The target was a beta-lactamase hydrolase-like protein from Rhodobacterales, or possibly one domain of it.

Target sequence: MQITQLDAQTYVGPQISIANLNDLKGLNVKTVVVARPEGETADQTAISEVRDAADALGITVHQIPVVPGNIADADVRAFRAIASEATHPVFACCRSGMRATSLWALSAAEQGQSPDEILRMAKAAGFDLTPLLARLSVNAA

The binder was a 115-residue nanobody, numbered here sequentially along the chain rather than by an antibody scheme.

Starting sequence: EVQLVESGGGLVQTGDSLRLSCAASGSIPFINEMAWFRQAPGKQRELVARVFGSGTTDYADFAKVRFTISRDTAKQTVYLQMSSLRPEDTAVYYCAVDSFFGDYWGQGTQVTVSS

Co-folded model of the target and the binder:
Amino acid sequence: MQITQLDAQTYVGPQISIANLNDLKGLNVKTVVVARPEGETADQTAISEVRDAADALGITVHQIPVVPGNIADADVRAFRAIASEATHPVFACCRSGMRATSLWALSAAEQGQSPDEILRMAKAAGFDLTPLLARLSVNAA
Amino acid sequence: EVQLVESGGGLVQTGDSLRLSCAASGSIPFINEMAWFRQAPGKQRELVARVFGSGTTDYADFAKVRFTISRDTAKQTVYLQMSSLRPEDTAVYYCAVDSFFGDYWGQGTQVTVSS
């Protein structure tokens, strides 16, 4: 599984598995955000299984059920609230990592980071968020 | 409306090879993942292999040695090279593409491996 660092406090990646939780503990991650609806694909690990295994490792699991192509402002606020209370790095995931990276990007813009810098950081991590540019610009006001 | 179209399935013998192809009928911008799934009779759909926008690949355990995923980014086409096929590989194989704008699924192609 590919775990990619976006910044000092945020990692993103594809759908988490039980084996991935040990990797996250090694990265000092104590918060996981599953940014997809339950049961979206048949290969998706159930959030209850993720939560049970994560609890044993001291990792808190949240769900923000972002539908592909539809990232609501409420989803961004939920992510920001979770990230702002975390004292250790956060791992956010969805099927490929795109929705998770988009949540991070929109949250970062709300916190005043430059849209161009956000797009560059996301691209360095393998995600082309150009479709978000207009929305990032509004949020960065 | 963009559709994914699988091809290359069919009836083969144990030990044979097959190459599956999946092409989009139109442009899908901002593709993040192309993948193959399969569904055998009476079983749930399961991941076979995926390739991310970075070029990084991920395989199910049963596929790691015998199957190879590849893509042609310019043609928006993903391939699955299957070698040393076994009767348990019999399934409908589905192509999937994840993009910024949504998920796309093909209708599937049947692969049948006789003993």
């Amino acid at each position: 599984m590919q775990i990619t660092q976006l910044d000092a406090q945020t990692y993103v990646g594809p759908q988490i598995s039980i084996a991935n939780l040990n990797d996250l503990k090694g990265l000092n991650v104590k918060t996981v955000v599953v940014a997809r609806p339950e049961g979206e694909t048949a290969d998706q690990t159930a959030i209850s299984e993720v939560r049970d295994a994560a609890d044993a490792l001291g990792i808190t699991v949240h769900q923000i059920p972002v539908v592909p192509g539809n990232i609501a402002d409420a989803d961004v606020r939920a992510f920001r609230a979770i990230a702002s209370e975390a004292t250790h790095p956060v791992f956010a995931c969805c099927r490929s990592g795109m929705r998770a990276t988009s949540l991070w990007a929109l949250s970062a813009a709300e916190q005043g980071q430059s849209p161009d810098e956000i797009l560059r950081m996301a691209k360095a991590a393998g995600f082309d968020l150009t479709p978000l540019l207009a929305r990032l610009s509004v949020n960065a006001a | 409306e963009v559709q994914l179209v699988e091809s290359g399935g069919g009836l083969v013998q144990t030990g044979d090879s097959l190459r599956l192809s999946c092409a989009a009928s139109g442009s899908i911008p901002f593709i993040n993942e192309m993948a193959w799934f399969r569904q055998a009779p009476g079983k749930q759909r399961e991941l076979v292999a995926r390739v991310f926008g970075s070029g990084t690949t991920d395989y199910a355990d049963f596929a790691k040695v015998r199957f190879t995923i590849s893509r042609d980014t310019a043609k928006q086409t993903v391939y699955l090279q299957m070698s040393s096929l076994r009767p348990e590989d019999t399934a409908v194989y589905y192509c999937a593409v994840d993009s910024f704008f949504g998920d796309y699924w093909g209708q599937g192609t049947q692969v049948t491996v006789s003993s």

The site on the target combined loops, including E40 to D43, R95, S96 and F127 to L129, with helical residues such as M98, R99 and T130 to L132. No binder here was made or tested, and all structures and binding effects are predictions. Each candidate was built from, and compared with, the best design so far, called the parent sequence.

D103S, in the binder's CDR3, was predicted to leave binding about as it was. The aspartate had formed a salt bridge with target R95 while lying near the like charge of target E40. Serine only grazed R95. Losing an attraction and a repulsion together may have evened out, and the parent sequence stayed.

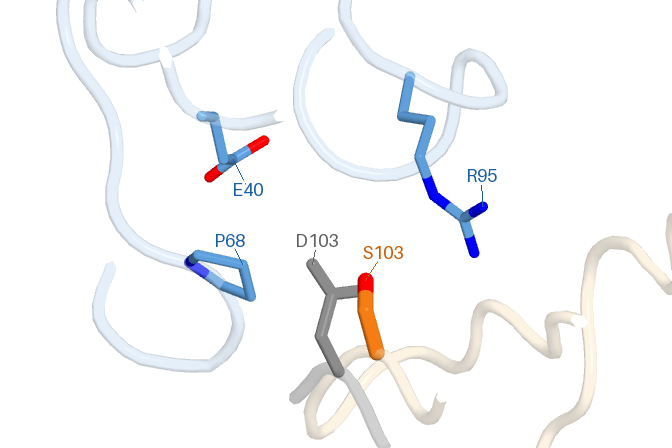
D103S near target E40, P68 and R95, with the old side chain gray, the new one orange and target residues blue. Only one of the repeated predictions is pictured each time, with dashes for its possible hydrogen bonds; a bond that most other predictions lack is treated as absent in the text.

Next came R50Y in CDR2, and the predicted call was reduced binding. The arginine had made only glancing contact with target P14 and R95, yet the tyrosine variant could not be placed reliably on the target. Such light contacts did not explain the result. R50 was retained.

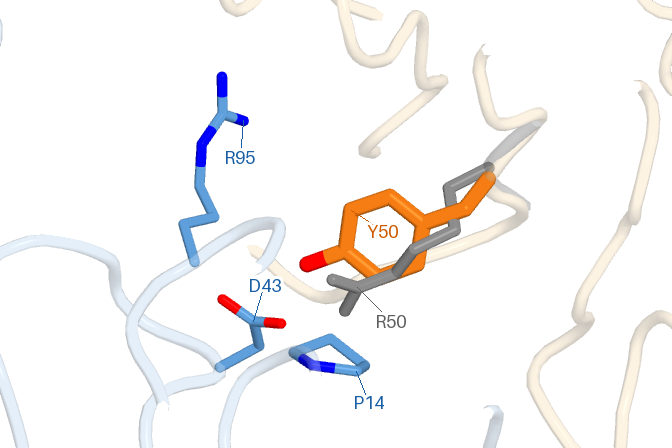
R50Y, laid onto the earlier design's pose, with target P14, D43 and R95.

According to the prediction, the CDR3 variant D98W bound worse than the parent sequence. The aspartate had rested against target R95 and S96, forming a salt bridge with the first and a hydrogen bond with the second. With tryptophan, the binding geometry became uncertain. A large, uncharged ring probably suited this polar spot poorly, and it was dropped.

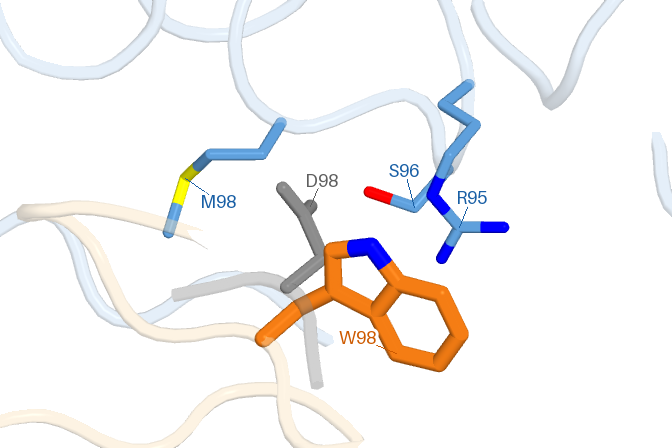
D98W with target R95, S96 and M98.

In predicted binding, the D98E variant was improved. Glutamate, longer by one methylene, still lay against target R95 and hydrogen-bonded to target S96, but its salt bridge was with target R99 instead. Binder E33 also settled against R95. The extra reach may have let the acid fit this basic patch better. D98E entered the parent sequence.

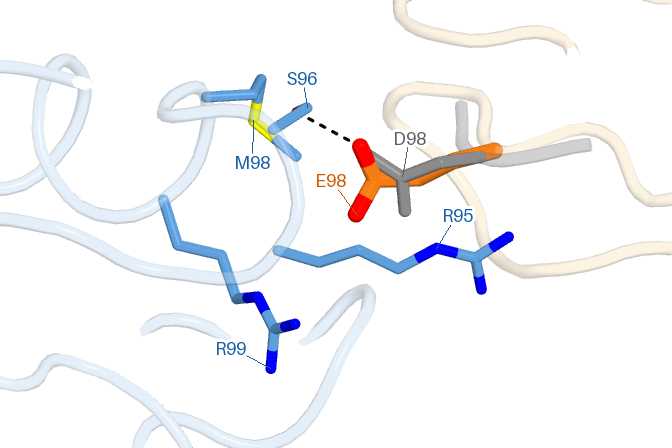
D98E with target R95, S96, M98 and R99.

Given F101I in CDR3, the variant was expected to fall short of the parent sequence. The phenylalanine had leaned on target P131, whereas isoleucine merely brushed target G69, and binder E98 lost its salt bridge to target R99. Aromatic faces stack well on proline rings, which a branched side chain probably could not imitate. F101 stayed.

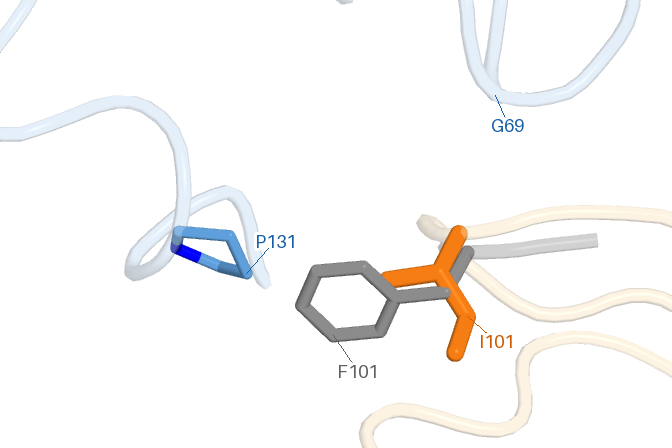
F101I with target G69 and P131.

S54H, in CDR2, made no real difference to modelled binding. Serine had just reached target G126, and the larger histidine sat more fully against it. Added contact with a glycine at the rim of the site apparently counted for little, so the replacement was not carried forward.

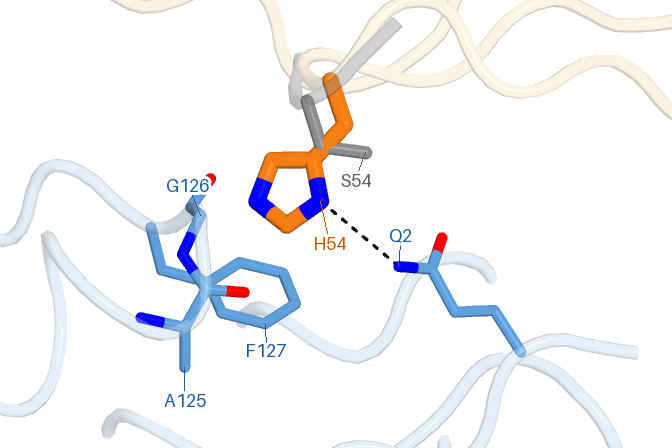
S54H with target Q2, A125, G126 and F127.

For F52L, also in CDR2, the forecast was essentially no effect on binding. Phenylalanine had covered target P14 and S96, while leucine found no lasting partner. Binder R50 and E33 took up P14 and S96 respectively, and binder N32 reached target F127. Meanwhile, binder E33 lay less closely on target R95, binder L47 left target D43, and the bridge from binder E98 to target R99 disappeared. The gains may have offset the losses. The parent sequence kept F52.

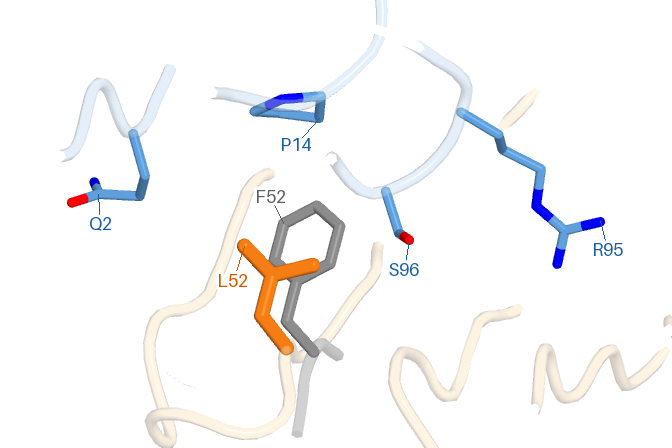
F52L with target Q2, P14, R95 and S96.

The prediction had F101M binding less well than the parent sequence. Like isoleucine, methionine gave up target P131 and only skimmed target G69, although binder D103 gained contact with target P68. This pointed to a need for the aromatic ring, since hydrophobicity alone had not sufficed. Methionine was set aside.

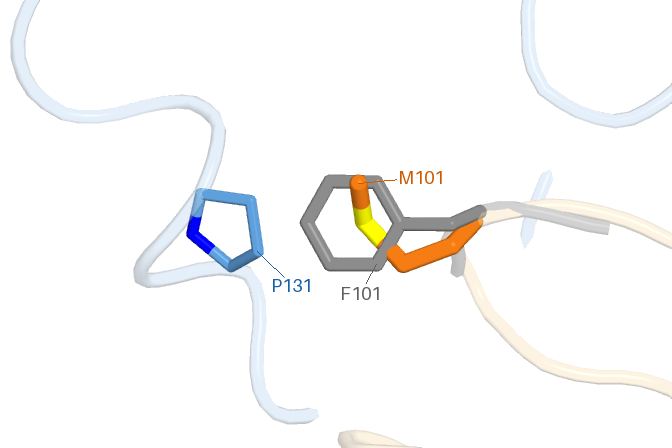
F101M with target P131.

Computed binding was greatly improved with A96S in CDR3. Alanine had hardly met target R95, but the serine hydroxyl formed a hydrogen bond with it. Elsewhere, binder R45 met target A42, binder T56 hydrogen-bonded to target Q2, and binder F100 reached target I71. A small polar group beside the arginine may have helped seat the whole interface. The parent sequence now carried A96S/D98E.

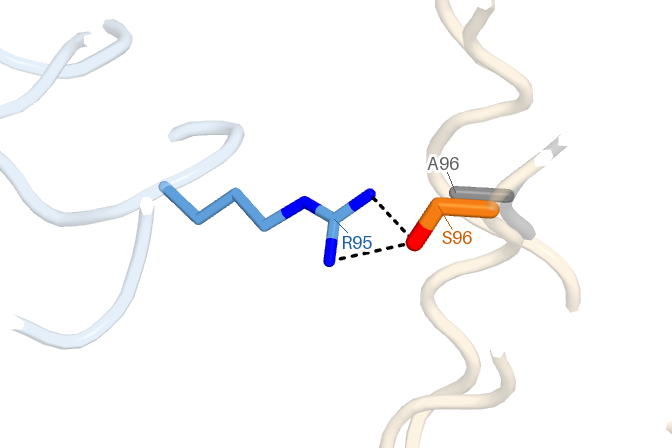
A96S with target R95.

With F30H in CDR1, the candidate was expected to trail the parent sequence. Phenylalanine had spanned target D128, T130 and P131, and histidine held only P131. Binder W105 gained target T41, but binder R45 and L47 lost their contacts with target A42 and D43, and binder R50 lost a salt bridge to D43. The smaller, more polar ring probably covered this surface less well, and F30 remained.

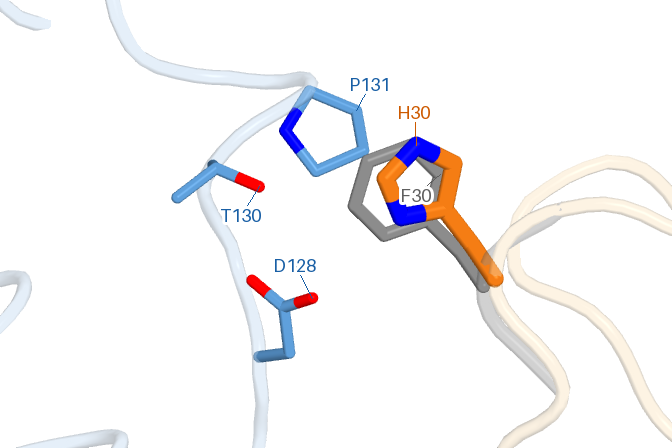
F30H with target D128, T130 and P131.

E98R in the binder sharply weakened predicted binding. Glutamate had lain along target R95 and hydrogen-bonded to target S96, whereas the arginine variant had no dependable modelled position. A positive charge near target R95 and R99 was plausibly repelled. The replacement was discarded.

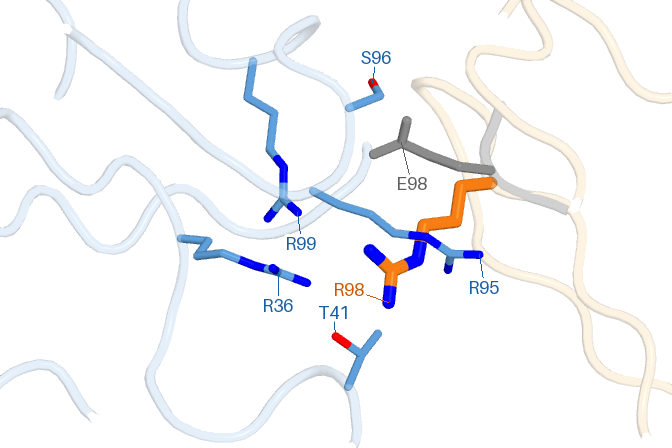
E98R, laid onto the earlier design's pose, with target R36, T41, R95, S96 and R99.

Then came E98M, with a prediction of much reduced binding. Methionine nestled against target S96, M98 and F127, but without glutamate's hydrogen bond or its contact with target R95. Binder F52 and T56 also parted from target P14 and Q2. Since arginine, tryptophan and now neutral, flexible methionine had all fared worse, the position seemed to need an acid. E98 stayed.

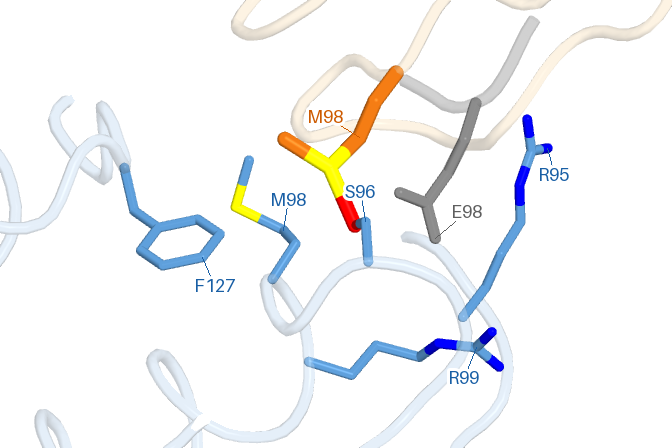
E98M with target R95, S96, M98, R99 and F127.

According to the model, the CDR1 variant N32Y bound better than the parent sequence. Asparagine had touched target M98. Tyrosine kept that contact, extended to target F127 and hydrogen-bonded to the backbone of target D128. Its ring and hydroxyl likely suited a hydrophobic patch edged by exposed backbone. Binder F37 also gained target A42, although binder T56 lost its hydrogen bond to target Q2 and binder R50 came near the like charge of target R95. N32Y was carried forward.

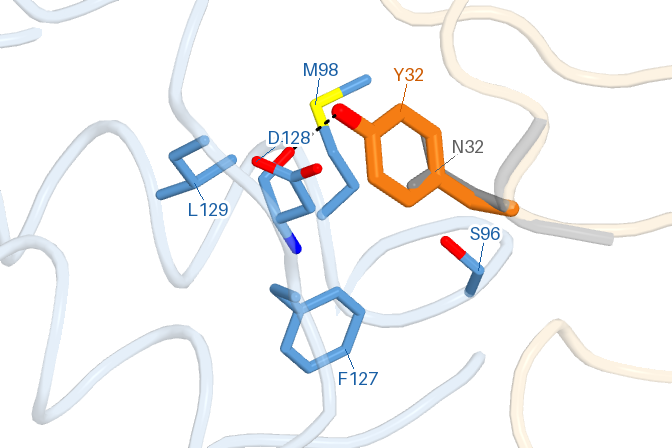
N32Y with target S96, M98, F127, D128 and L129.

Predicted binding was impaired by S96A, which restored the binder's original alanine. The hydrogen bond to target R95 gave way to a faint touch, and binder F37 and R45 both left target A42. Binder T56 regained its hydrogen bond to target Q2, evidently without making up the loss. The reversal supported the value of the hydroxyl even with binder Y32 present, and serine was kept.

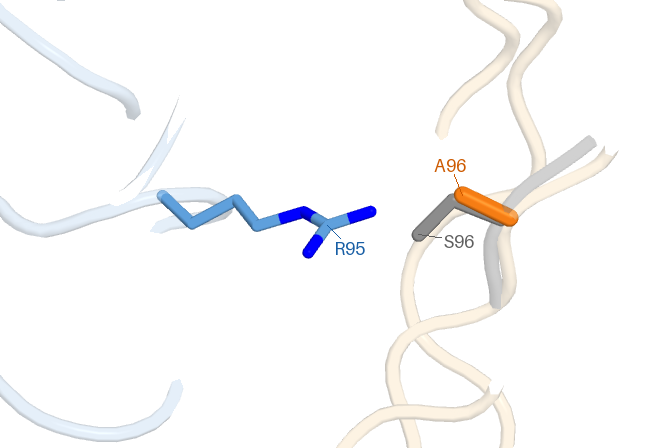
S96A with target R95.

Given F30G, the variant was expected to bind less well than the parent sequence. Glycine, having no side chain, kept none of phenylalanine's contacts with target D128, T130 and P131, and binder F37 slipped from target A42. As with histidine, reduced coverage of this surface was the likely cause. F30 was retained.

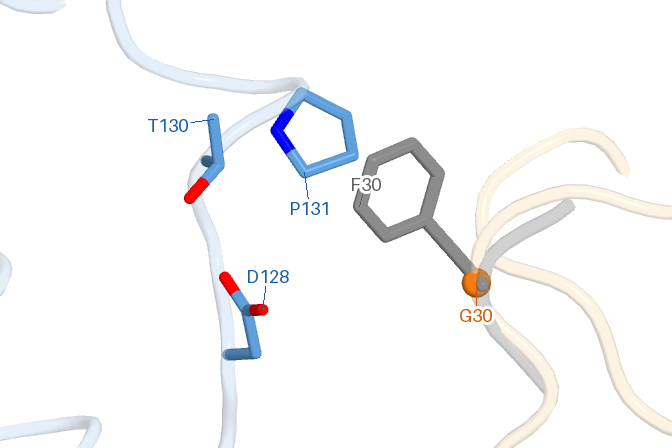
F30G with target D128, T130 and P131.

The best design overall was N32Y/A96S/D98E. It was predicted to bind far better than the starting nanobody, with a confidently modelled interface.

Final sequence: EVQLVESGGGLVQTGDSLRLSCAASGSIPFIYEMAWFRQAPGKQRELVARVFGSGTTDYADFAKVRFTISRDTAKQTVYLQMSSLRPEDTAVYYCSVESFFGDYWGQGTQVTVSS

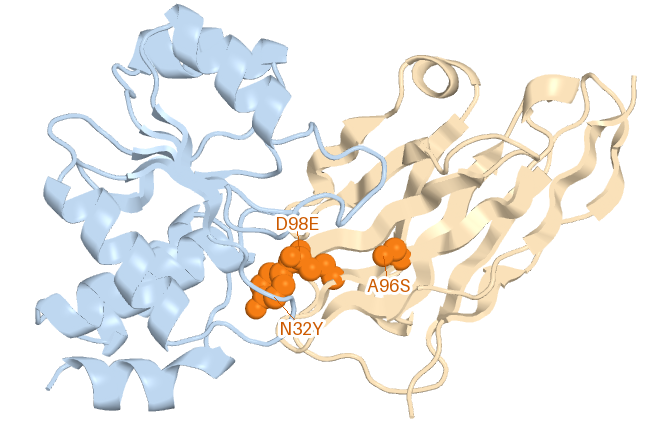
The whole final complex, with the target pale blue, the binder pale orange and side chains that differ from the start as orange spheres.

The predictions favored a binder that met target R95 and S96 with acidic and small polar groups. That meant serine at binder position 96 and an acid at 98, preferably glutamate, alongside the untested salt bridge from binder E33. Beside this polar center, they favored aromatic rings: tyrosine at binder 32 for target M98, F127 and the D128 backbone, and phenylalanines at binder 30 and 101 around target P131. Binder F100, never varied, covered target I71, M98, P131 and L132. The binder's framework residues F37, R45 and L47, also never varied, lined the target loop from T41 to D43, where binder R50 supplied a salt bridge.

Binder positions 52, 54 and 103 tolerated the replacements tried without predicted gain. The predictions argued against basic or hydrophobic side chains at binder 98, alanine at 96, aliphatic substitutes at 101, smaller residues at 30 and tyrosine at 50.